# Shaping a nanobody against a Paenibacillus DUF3024 protein

The target was a DUF3024 domain-containing protein from Paenibacillus, possibly a single domain of it. The site spanned helices, strands and loops, and mixed nonpolar side chains with charged ones.

Target sequence: MDDFTKKRIQKIMDHYTENAVPEHVKSQIKISYKFRGNHVTLIEERQAFQSDQWVQMPVAQFRLDEKAWKVYWQDSKGKWHFIDDIEPNEDFETQLKIVDEGHNGMFWG

Starting nanobody: QVQLQESGGGLVQPGGSLRLSCAASGDFSTVKYVGWYRQAPGHQRELVAVKVGESFLAYTESVKGRFTISRDNARKMVYLQMNSLKPEDTAVYYCNAQLLSYSPGTWDPVDYWGQGTQVTVSS

Computed backbone of the complex, before any changes:
Amino acid sequence: MDDFTKKRIQKIMDHYTENAVPEHVKSQIKISYKFRGNHVTLIEERQAFQSDQWVQMPVAQFRLDEKAWKVYWQDSKGKWHFIDDIEPNEDFETQLKIVDEGHNGMFWG
Amino acid sequence: QVQLQESGGGLVQPGGSLRLSCAASGDFSTVKYVGWYRQAPGHQRELVAVKVGESFLAYTESVKGRFTISRDNARKMVYLQMNSLKPEDTAVYYCNAQLLSYSPGTWDPVDYWGQGTQVTVSS
């Protein structure tokens, strides 16, 4: 992924992750993201019971293939699967909106 | 638009239990965060419990281990199971749903609230 595209996605994801969690629970929930090559992984982090430790729960992964973003979900064994009924789309924010809305309960647990 | 209606409040003795229900109507499928808040006389509204997805739960410290929030998407319901109730739990309890409103470059939280249901724990 070129630097211009990466900086654009970083700007989108910084804004999304700052606003996605209600203010009153930010001490117990965080939404974060990380890059690896052409992959952007959206992560939910929660504070463990009676601990300062945080548990990371991958939510979705966006993969740039040619000029389109494909959306993947992670199964209970940690394997990522392409989601056939989410069409690849050049607009990253369109794909992020689908994931944010849950896609028939597929995301966010 | 989402509309919320609470039920299940009432009078209960200390140590008792209540199950609050919140019926949702409208586009509940876009709601990411559901929660319960409460307001006692002379106090500000405070968080009780919030839920996202299947496994994430956050509680105010005073209710941890006694209250459990749950969500049934098929029936468009949110629940609060309240056990080991104490007089300090006396309040009006409000159901809350939150989603993000998207515009290009902007994600804005939108909150929906129910009318509240009274819970009274008499000593």
């Amino acid at each position: 992924m070129d630097d211009f595209t990466k900086k654009r996605i970083q700007k989108i994801m910084d804004h999304y992750t700052e606003n996605a969690v209600p203010e009153h629970v930010k001490s117990q929930i965080k939404i974060s993201y990380k890059f690896r090559g052409n992959h952007v992984t959206l992560i939910e982090e929660r504070q463990a019971f009676q601990s300062d430790q945080w548990v990371q729960m991958p939510v979705a992964q966006f993969r740039l293939d040619e000029k389109a973003w494909k959306v993947y979900w992670q199964d209970s064994k940690g394997k990522w699967h392409f989601i056939d009924d989410i069409e690849p789309n050049e607009d990253f924010e369109t794909q992020l909106k689908i994931v944010d809305e849950g896609h028939n309960g597929m995301f966010w647990g | 638009q989402v509309q919320l209606q609470e039920s299940g409040g009432g009078l209960v003795q200390p140590g008792g239990s209540l199950r609050l229900s919140c019926a949702a109507s409208g586009d509940f499928s876009t709601v990411k965060y559901v929660g319960w808040y409460r307001q006692a006389p002379g106090h500000q509204r405070e968080l009780v419990a919030v839920k996202v997805g299947e496994s994430f739960l956050a509680y105010t410290e005073s209710v941890k281990g006694r209250f459990t929030i749950s969500r049934d998407n098929a029936r468009k319901m949110v629940y609060l199971q309240m056990n080991s109730l104490k007089p300090e739990d006396t309040a009006v309890y409000y159901c809350n749903a939150q989603l993000l409103s998207y515009s290009p470059g902007t994600w804005d939280p939108v909150d929906y609230w129910g009318q509240g249901t009274q819970v009274t724990v008499s000593s």

Residues are numbered sequentially along each chain, without an antibody numbering scheme, and belong to the binder unless marked as the target's. Every structure and outcome here was computed, and no affinity was measured.

## Round 1

Phenylalanine went in place of Val52 in CDR2, and serine in place of Thr106 in CDR3. The valine had only grazed target Ile29, Glu44 and Trp108, and the threonine target His15.

The pair was predicted to be very helpful and became the running best. Phe52 packed against target Val21, Ile29, Ile31 and Trp108, while Ser106 stayed marginal and hydrogen bonds shifted elsewhere. The ring plausibly filled a nonpolar hollow too large for valine, although neither substitution was tested alone.

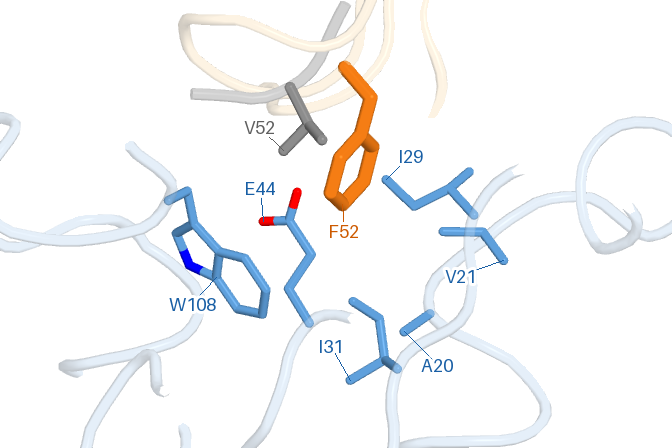
Phenylalanine (orange) in place of Val52 (gray), with target Val21, Ile29, Ile31 and Trp108 (blue). These views use one predicted model apiece and draw its polar contacts as dashes; the description keeps to bonds found in a majority of the models.

## Round 2

Tyrosine was tried in place of Phe52, and phenylalanine in place of Leu100 in CDR3. Phe52 had occupied the hollow beside target Ile29, and Leu100 had rested on target Tyr16, Asn19 and Ala20.

This was predicted to be very harmful, and no reliable binding arrangement emerged. A buried hydroxyl or a ring crowding the target helix could have been responsible.

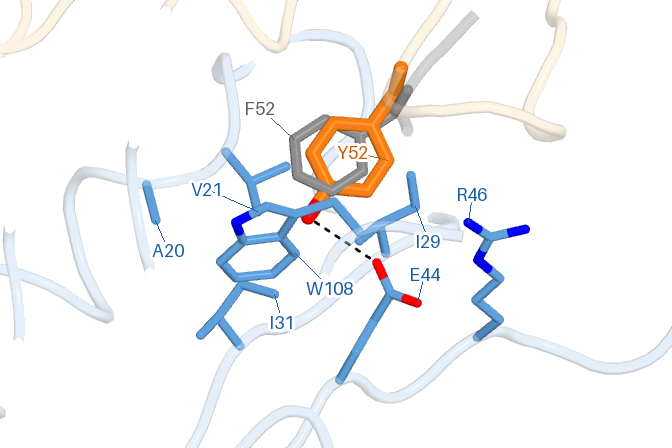
Tyrosine in place of Phe52, with target Val21, Ile29, Glu44 and Trp108.

## Round 3

Alanine went in place of Tyr33 in CDR1, with tyrosine in place of Pro104 and asparagine in place of Pro109 in CDR3. Tyr33 had touched target Pro22 and Val25 and hydrogen-bonded to target His24. Pro104 had brushed target Glu93, and Pro109 had lain against target Asn19.

Together they were predicted to be severely harmful, leaving the nanobody's placement uncertain. Lost aromatic packing and a loop loosened by removing prolines were both possible causes.

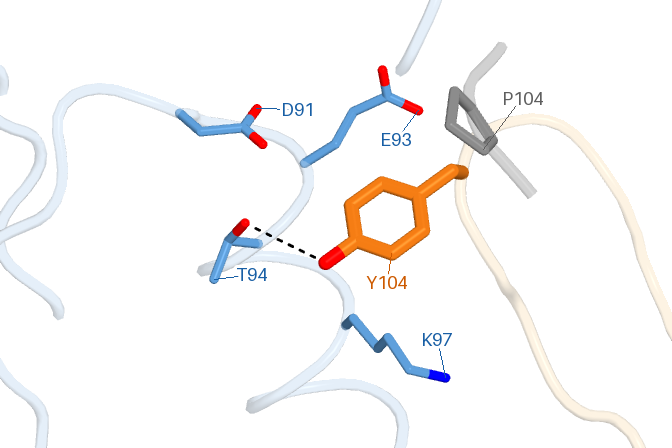
Tyrosine in place of Pro104, with target Asp91, Glu93 and Lys97.

## Round 4

The substitutions were aspartate in place of Ser55 in CDR2 and asparagine in place of Pro109. The serine had hydrogen-bonded to target Arg46 and the backbone of target Gly109, while the proline had met target Asn19.

The combination was predicted to be very harmful. Asp55 formed a salt bridge with target Arg46, and Asn109 bonded to the backbone of target Asn19, but Tyr33, Phe52 and Trp107 all lost contacts. The new polar pairings may not have repaid the cost of shedding water and freeing the loop.

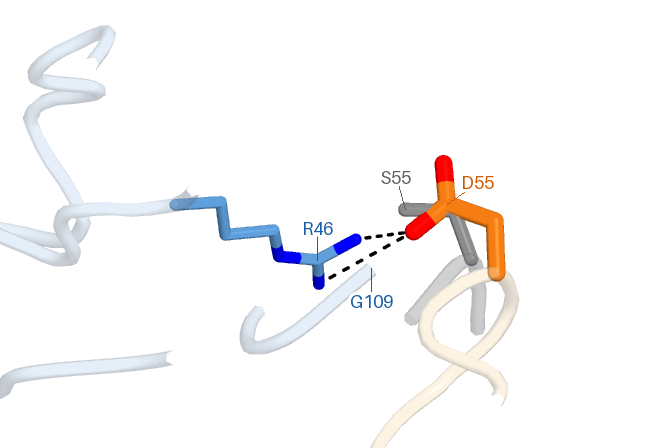
Aspartate in place of Ser55, with target Arg46 and Gly109.

## Round 5

Aspartate in place of Phe52 came with phenylalanine in place of Tyr102 in CDR3. Phe52 had sat among target Val21, Ile29, Ile31 and Trp108, and Tyr102 against target Glu93 and Lys97.

Predicted to be strongly harmful, the pair yielded no trustworthy complex. A charge in nonpolar surroundings seemed the likelier cause, though the missing tyrosine hydroxyl could have contributed.

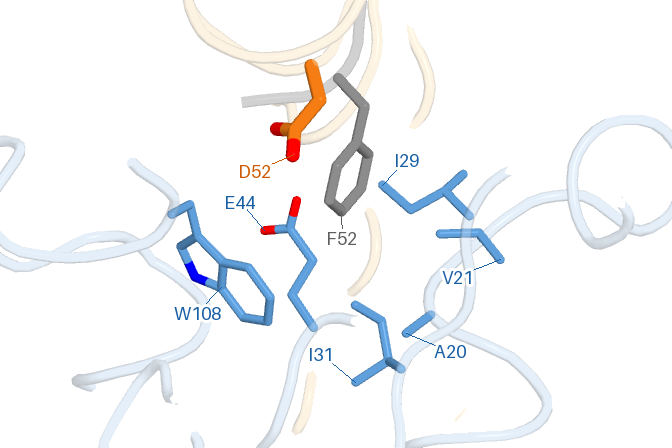
Aspartate in place of Phe52, overlaid on the earlier pose, with target Val21, Ile29 and Trp108.

## Round 6

This round put isoleucine in place of Ala58 in CDR2 and asparagine in place of Leu100. The alanine had scarcely reached target Gln28, whereas the leucine had covered target Tyr16, Asn19 and Ala20.

The change was predicted to be very harmful, and the binding geometry was unresolved. An amide probably matched leucine's nonpolar patch poorly, and isoleucine may have lacked room.

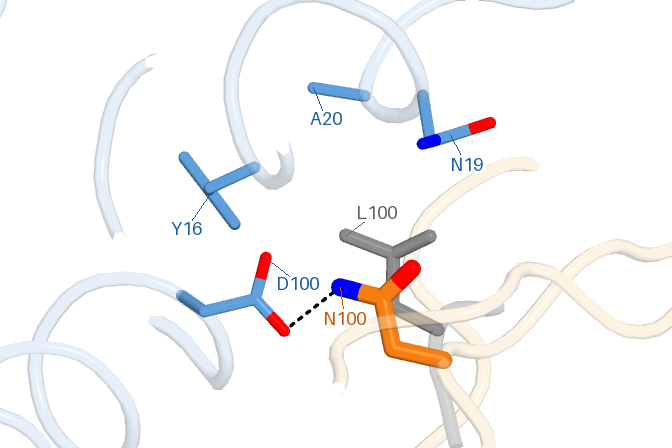
Asparagine in place of Leu100, with target Tyr16, Asn19 and Ala20.

## Round 7

Arginine went in place of Tyr33, and glutamate in place of Gln98 in CDR3. Both old residues had touched target Pro22, the tyrosine also reaching target His24 and Val25.

These substitutions were predicted to be severely harmful. No dependable pose remained, perhaps because charged groups were costly to bury around the target's proline.

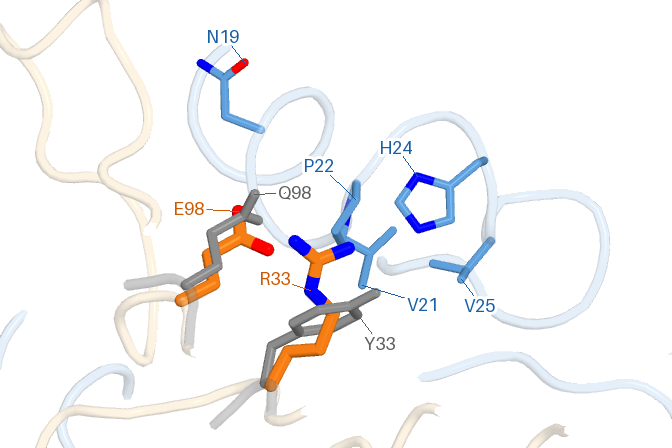
Arginine in place of Tyr33 and glutamate in place of Gln98, overlaid on the earlier pose, with target Pro22 and His24.

## Round 8

Tryptophan in place of Leu100 accompanied asparagine in place of Trp107. Both old CDR3 residues had contacted target Tyr16. Trp107 had also packed against target His15, Leu96, Lys97 and Asp100 and hydrogen-bonded to target Glu93.

The pair was predicted to be very harmful, with no convincing placement. Asparagine presumably could not span the helices as the indole had, while tryptophan may have overfilled leucine's space.

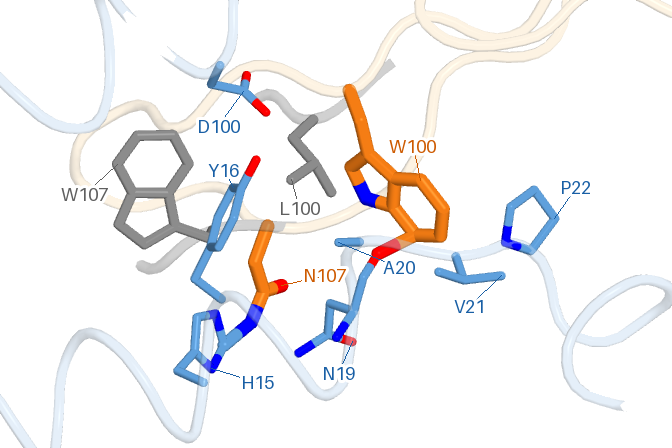
Asparagine in place of Trp107 and tryptophan in place of Leu100, with target His15, Tyr16 and Asn19.

## Round 9

CDR3 received leucine in place of Gln98, arginine in place of Leu100 and glutamate in place of Asp108. Gln98 had met target Pro22, Leu100 had covered the patch around target Ala20, and Asp108 had skimmed target His15.

The set was predicted to be strongly harmful, and its contacts could not be assigned. A long, charged arginine on a largely nonpolar patch was one plausible cause.

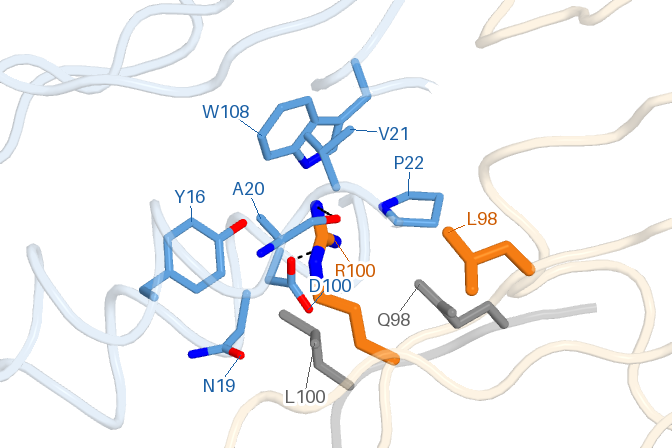
Arginine in place of Leu100 and leucine in place of Gln98, with target Tyr16, Ala20 and Pro22.

## Round 10

Asparagine went in place of Glu54 in CDR2, and histidine in place of Gly105 in CDR3. Glu54 had touched target Gly109 and shared a backbone hydrogen bond with target Trp108. Gly105 had grazed target His15 and Glu93.

This was predicted to be harmful. Asn54 added a bond to the backbone of target Phe107, and His105 reached target Ile12, but Tyr33 lost target Val25 and Phe52 lost target Ile31. These mixed changes did not clearly explain the decline.

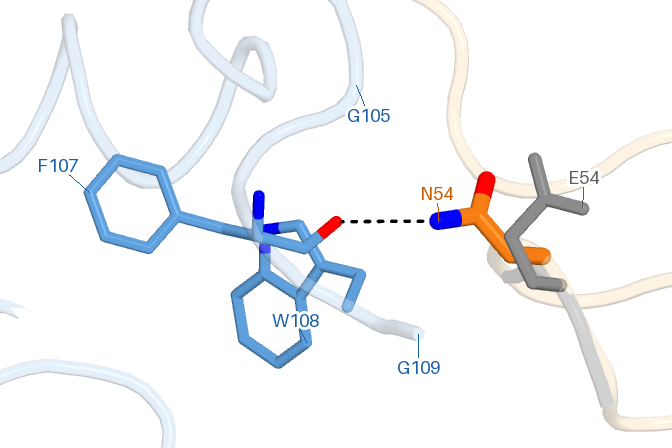
Asparagine in place of Glu54, with target Phe107, Trp108 and Gly109.

## Round 11

Tyrosine in place of Lys32 in CDR1 was paired with leucine in place of Gly53 in CDR2. The lysine had held target Asp100 through a salt bridge and a hydrogen bond, and leaned on target Trp108, which the glycine only brushed.

The pairing was predicted to be very harmful and gave no credible pose. Losing the charge pair could have accounted for this, as could forcing a side chain into glycine's space.

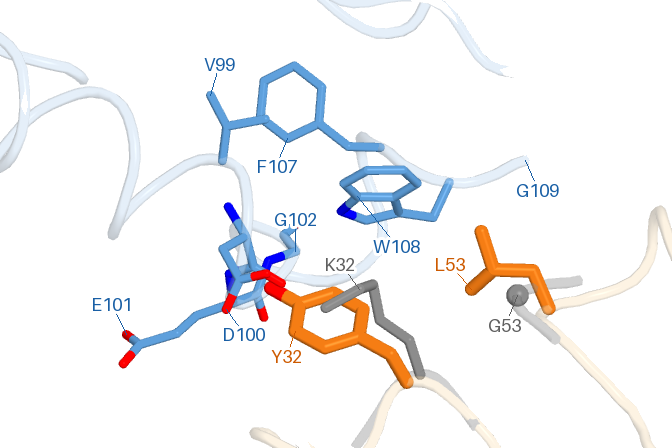
Tyrosine in place of Lys32 and leucine in place of Gly53, overlaid on the earlier pose, with target Asp100 and Trp108.

## Round 12

This variant carried phenylalanine in place of Lys32, tyrosine in place of Phe56 in CDR2 and histidine in place of Tyr102. Lys32 had paired with target Asp100, Phe56 had covered target Gln28, Ile29 and Arg46, and Tyr102 had met target Glu93 and Lys97.

The substitutions were predicted to be severely harmful, leaving the interface undefined. The lost salt bridge was again a suspect, though not the only one.

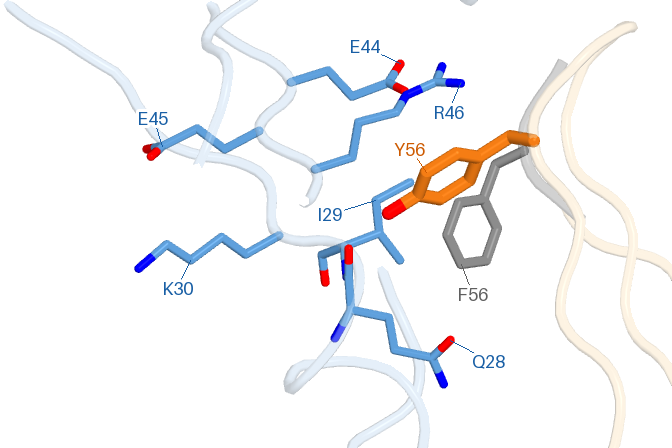
Tyrosine in place of Phe56, overlaid on the earlier pose, with target Gln28, Ile29 and Arg46.

## Round 13

CDR1 received isoleucine in place of Thr30 and phenylalanine in place of Tyr33. The threonine had touched target Glu101, and the tyrosine target Pro22, His24 and Val25.

The pair was predicted to be helpful and joined the running best. Ile30 stayed against target Glu101, while Phe33 settled on target Val21 and Pro22, and Phe56 gained target Val25. Better nonpolar packing may have outweighed the hydrogen bonds lost at binder positions 33, 54 and 55.

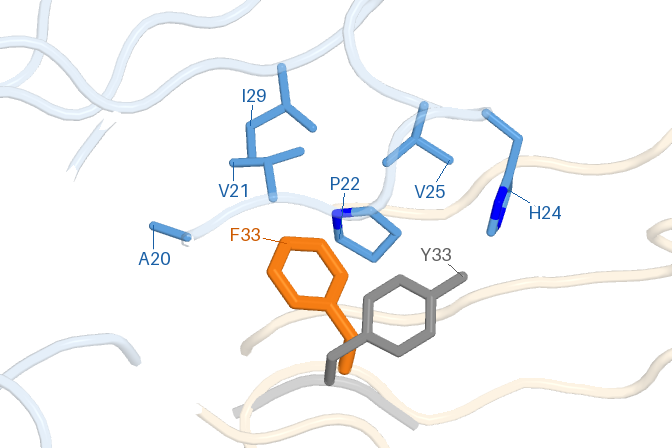
Phenylalanine in place of Tyr33, with target Val21, Pro22 and His24.

## Round 14

Tyrosine returned in place of Phe33, with arginine in place of Tyr102 and proline in place of Asp108. Phe33 had rested on target Val21 and Pro22, and Tyr102 on target Glu93 and Lys97. Asp108 had lightly touched target His15 and Asn19.

The set was predicted to be very harmful, without a reliable pose. Because Tyr33 had been accommodated earlier, suspicion fell on CDR3, where arginine might have repelled target Lys97 or proline distorted the loop.

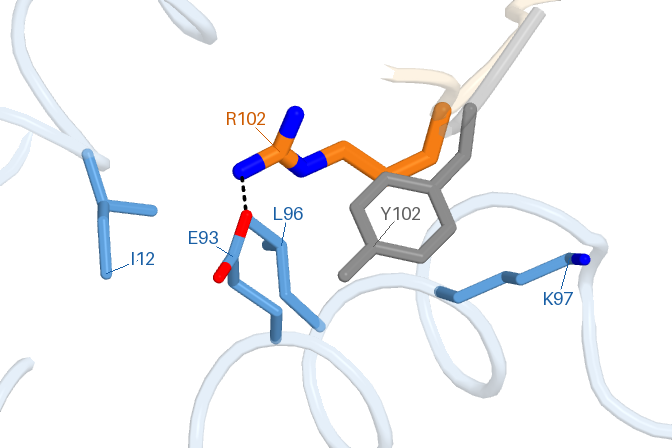
Arginine in place of Tyr102, with target Glu93, Leu96 and Lys97.

## Round 15

Phenylalanine went in place of Gln98, aspartate in place of Ser101 and asparagine in place of Asp111. Of these CDR3 residues, only Gln98 had made steady contact, with target Pro22.

Predicted to be helpful, all three were carried into the running best. Phe98 spread across target Ala20, Val21 and Pro22, while Asp101 and Asn111 found no steady partner. Broader nonpolar coverage was the likeliest explanation, although indirect effects on the loop remained possible.

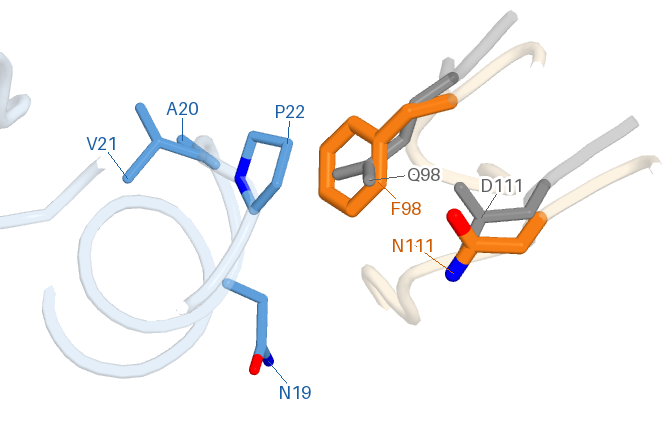
Phenylalanine in place of Gln98 and asparagine in place of Asp111, with target Ala20, Val21 and Pro22.

## Round 16

The substitutions were tyrosine in place of both Gly105 and Trp107, and histidine in place of Pro109. The glycine's backbone and the tryptophan had hydrogen-bonded to target Glu93, the indole also bridging the helices, while the proline had touched target Asn19.

They were predicted to be strongly harmful. Tyr107 kept target Tyr16, Leu96 and Lys97, and His109 bonded to target Asn19. However, packing against target Asp100 and the bonds to target Glu93 disappeared, suggesting that an aromatic ring alone could not preserve this loop's fit.

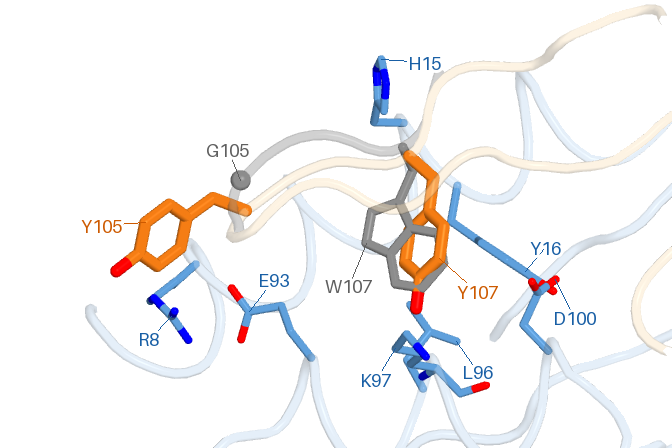
Tyrosine in place of Trp107 and Gly105, with target Tyr16, Glu93 and Lys97.

## Round 17

Tyrosine in place of Leu100 came with arginine in place of Gly105. The leucine had lain on target Tyr16, Asn19 and Ala20, and the glycine's backbone had bonded to target Glu93.

This was predicted to be very harmful, and the nanobody could not be placed with confidence. Either larger side chain may have disrupted a close fit against the helices.

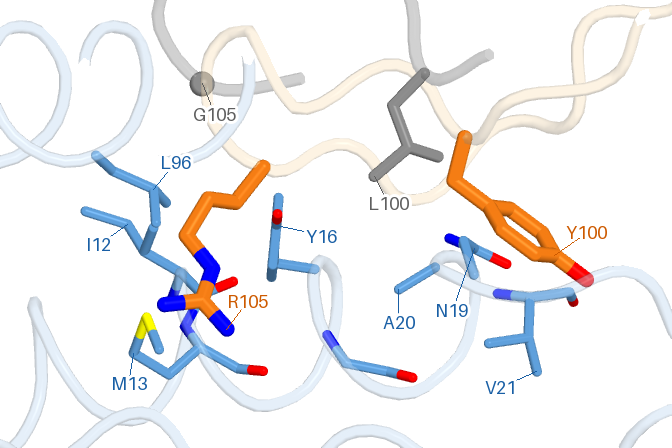
Tyrosine in place of Leu100 and arginine in place of Gly105, overlaid on the earlier pose, with target Ile12, Tyr16 and Ala20.

## Round 18

Serine went in place of Phe33, and valine in place of Phe52. The first ring had contacted target Val21, Pro22 and Ile29, and the second target Ile29 and Trp108.

The pair was predicted to be harmful. Ser33 retained only target Pro22, Val52 made merely glancing contacts, and Lys32 lost target Trp108. The smaller side chains probably left the nonpolar centre underfilled.

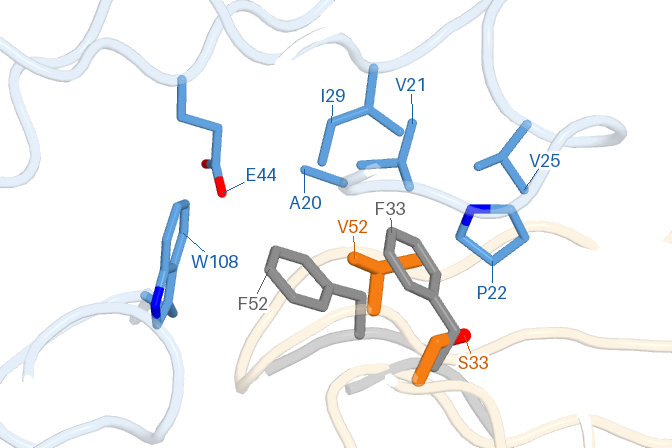
Valine in place of Phe52 and serine in place of Phe33, with target Val21, Pro22, Ile29 and Trp108.

## Round 19

Leucine was tried in place of Phe33, and alanine in place of Pro104. The ring had covered target Val21, Pro22 and Ile29, while the proline had hardly reached target Glu93.

The change was predicted to be harmless but brought no gain, so the running best stood. Leu33 touched only target Pro22, and Ala104 had no steady partner. Phe52 gained target Val21, Ile31 and Glu44, perhaps offsetting losses here and elsewhere.

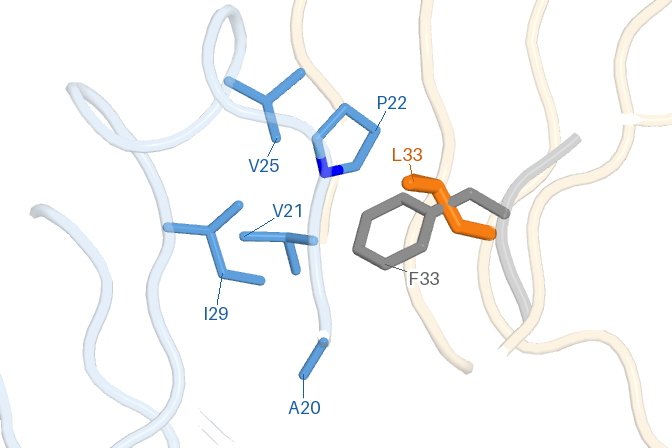
Leucine in place of Phe33, with target Val21, Pro22 and Ile29.

## The final design

The overall best came from round 15 and was predicted to be far better than the start, with a confidently modelled interface. It carried Ile30, Phe33, Phe52, Phe98, Asp101, Ser106 and Asn111.

Final sequence: QVQLQESGGGLVQPGGSLRLSCAASGDFSIVKFVGWYRQAPGHQRELVAVKFGESFLAYTESVKGRFTISRDNARKMVYLQMNSLKPEDTAVYYCNAFLLDYSPGSWDPVNYWGQGTQVTVSS

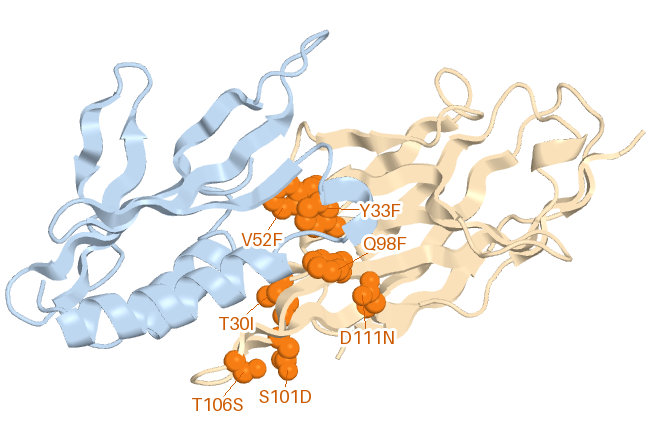
The whole final complex, with the target pale blue, the binder pale orange and side chains that differ from the start as orange spheres.

## What this target wants from a binder

The predictions favored nonpolar bulk over target Ala20, Val21, Pro22, Val25, Ile29 and Trp108, supplied by phenylalanines at binder positions 33, 52, 56 and 98. Leucine also appeared acceptable at position 33. Around that centre, they favored keeping Lys32 opposite target Asp100, the medium-sized Leu100 against target Tyr16, and Trp107 between the helices, with Tyr102 and Gly105 beside target Glu93 and Pro109 against target Asn19.

Substitutions always came in groups, so these preferences remain inferences. Within that limit, the predictions argued against putting charged or small side chains in the nonpolar centre, replacing Leu100 with aromatic or polar residues, enlarging Gly53 or Gly105, and giving up established packing for new polar contacts at the rim.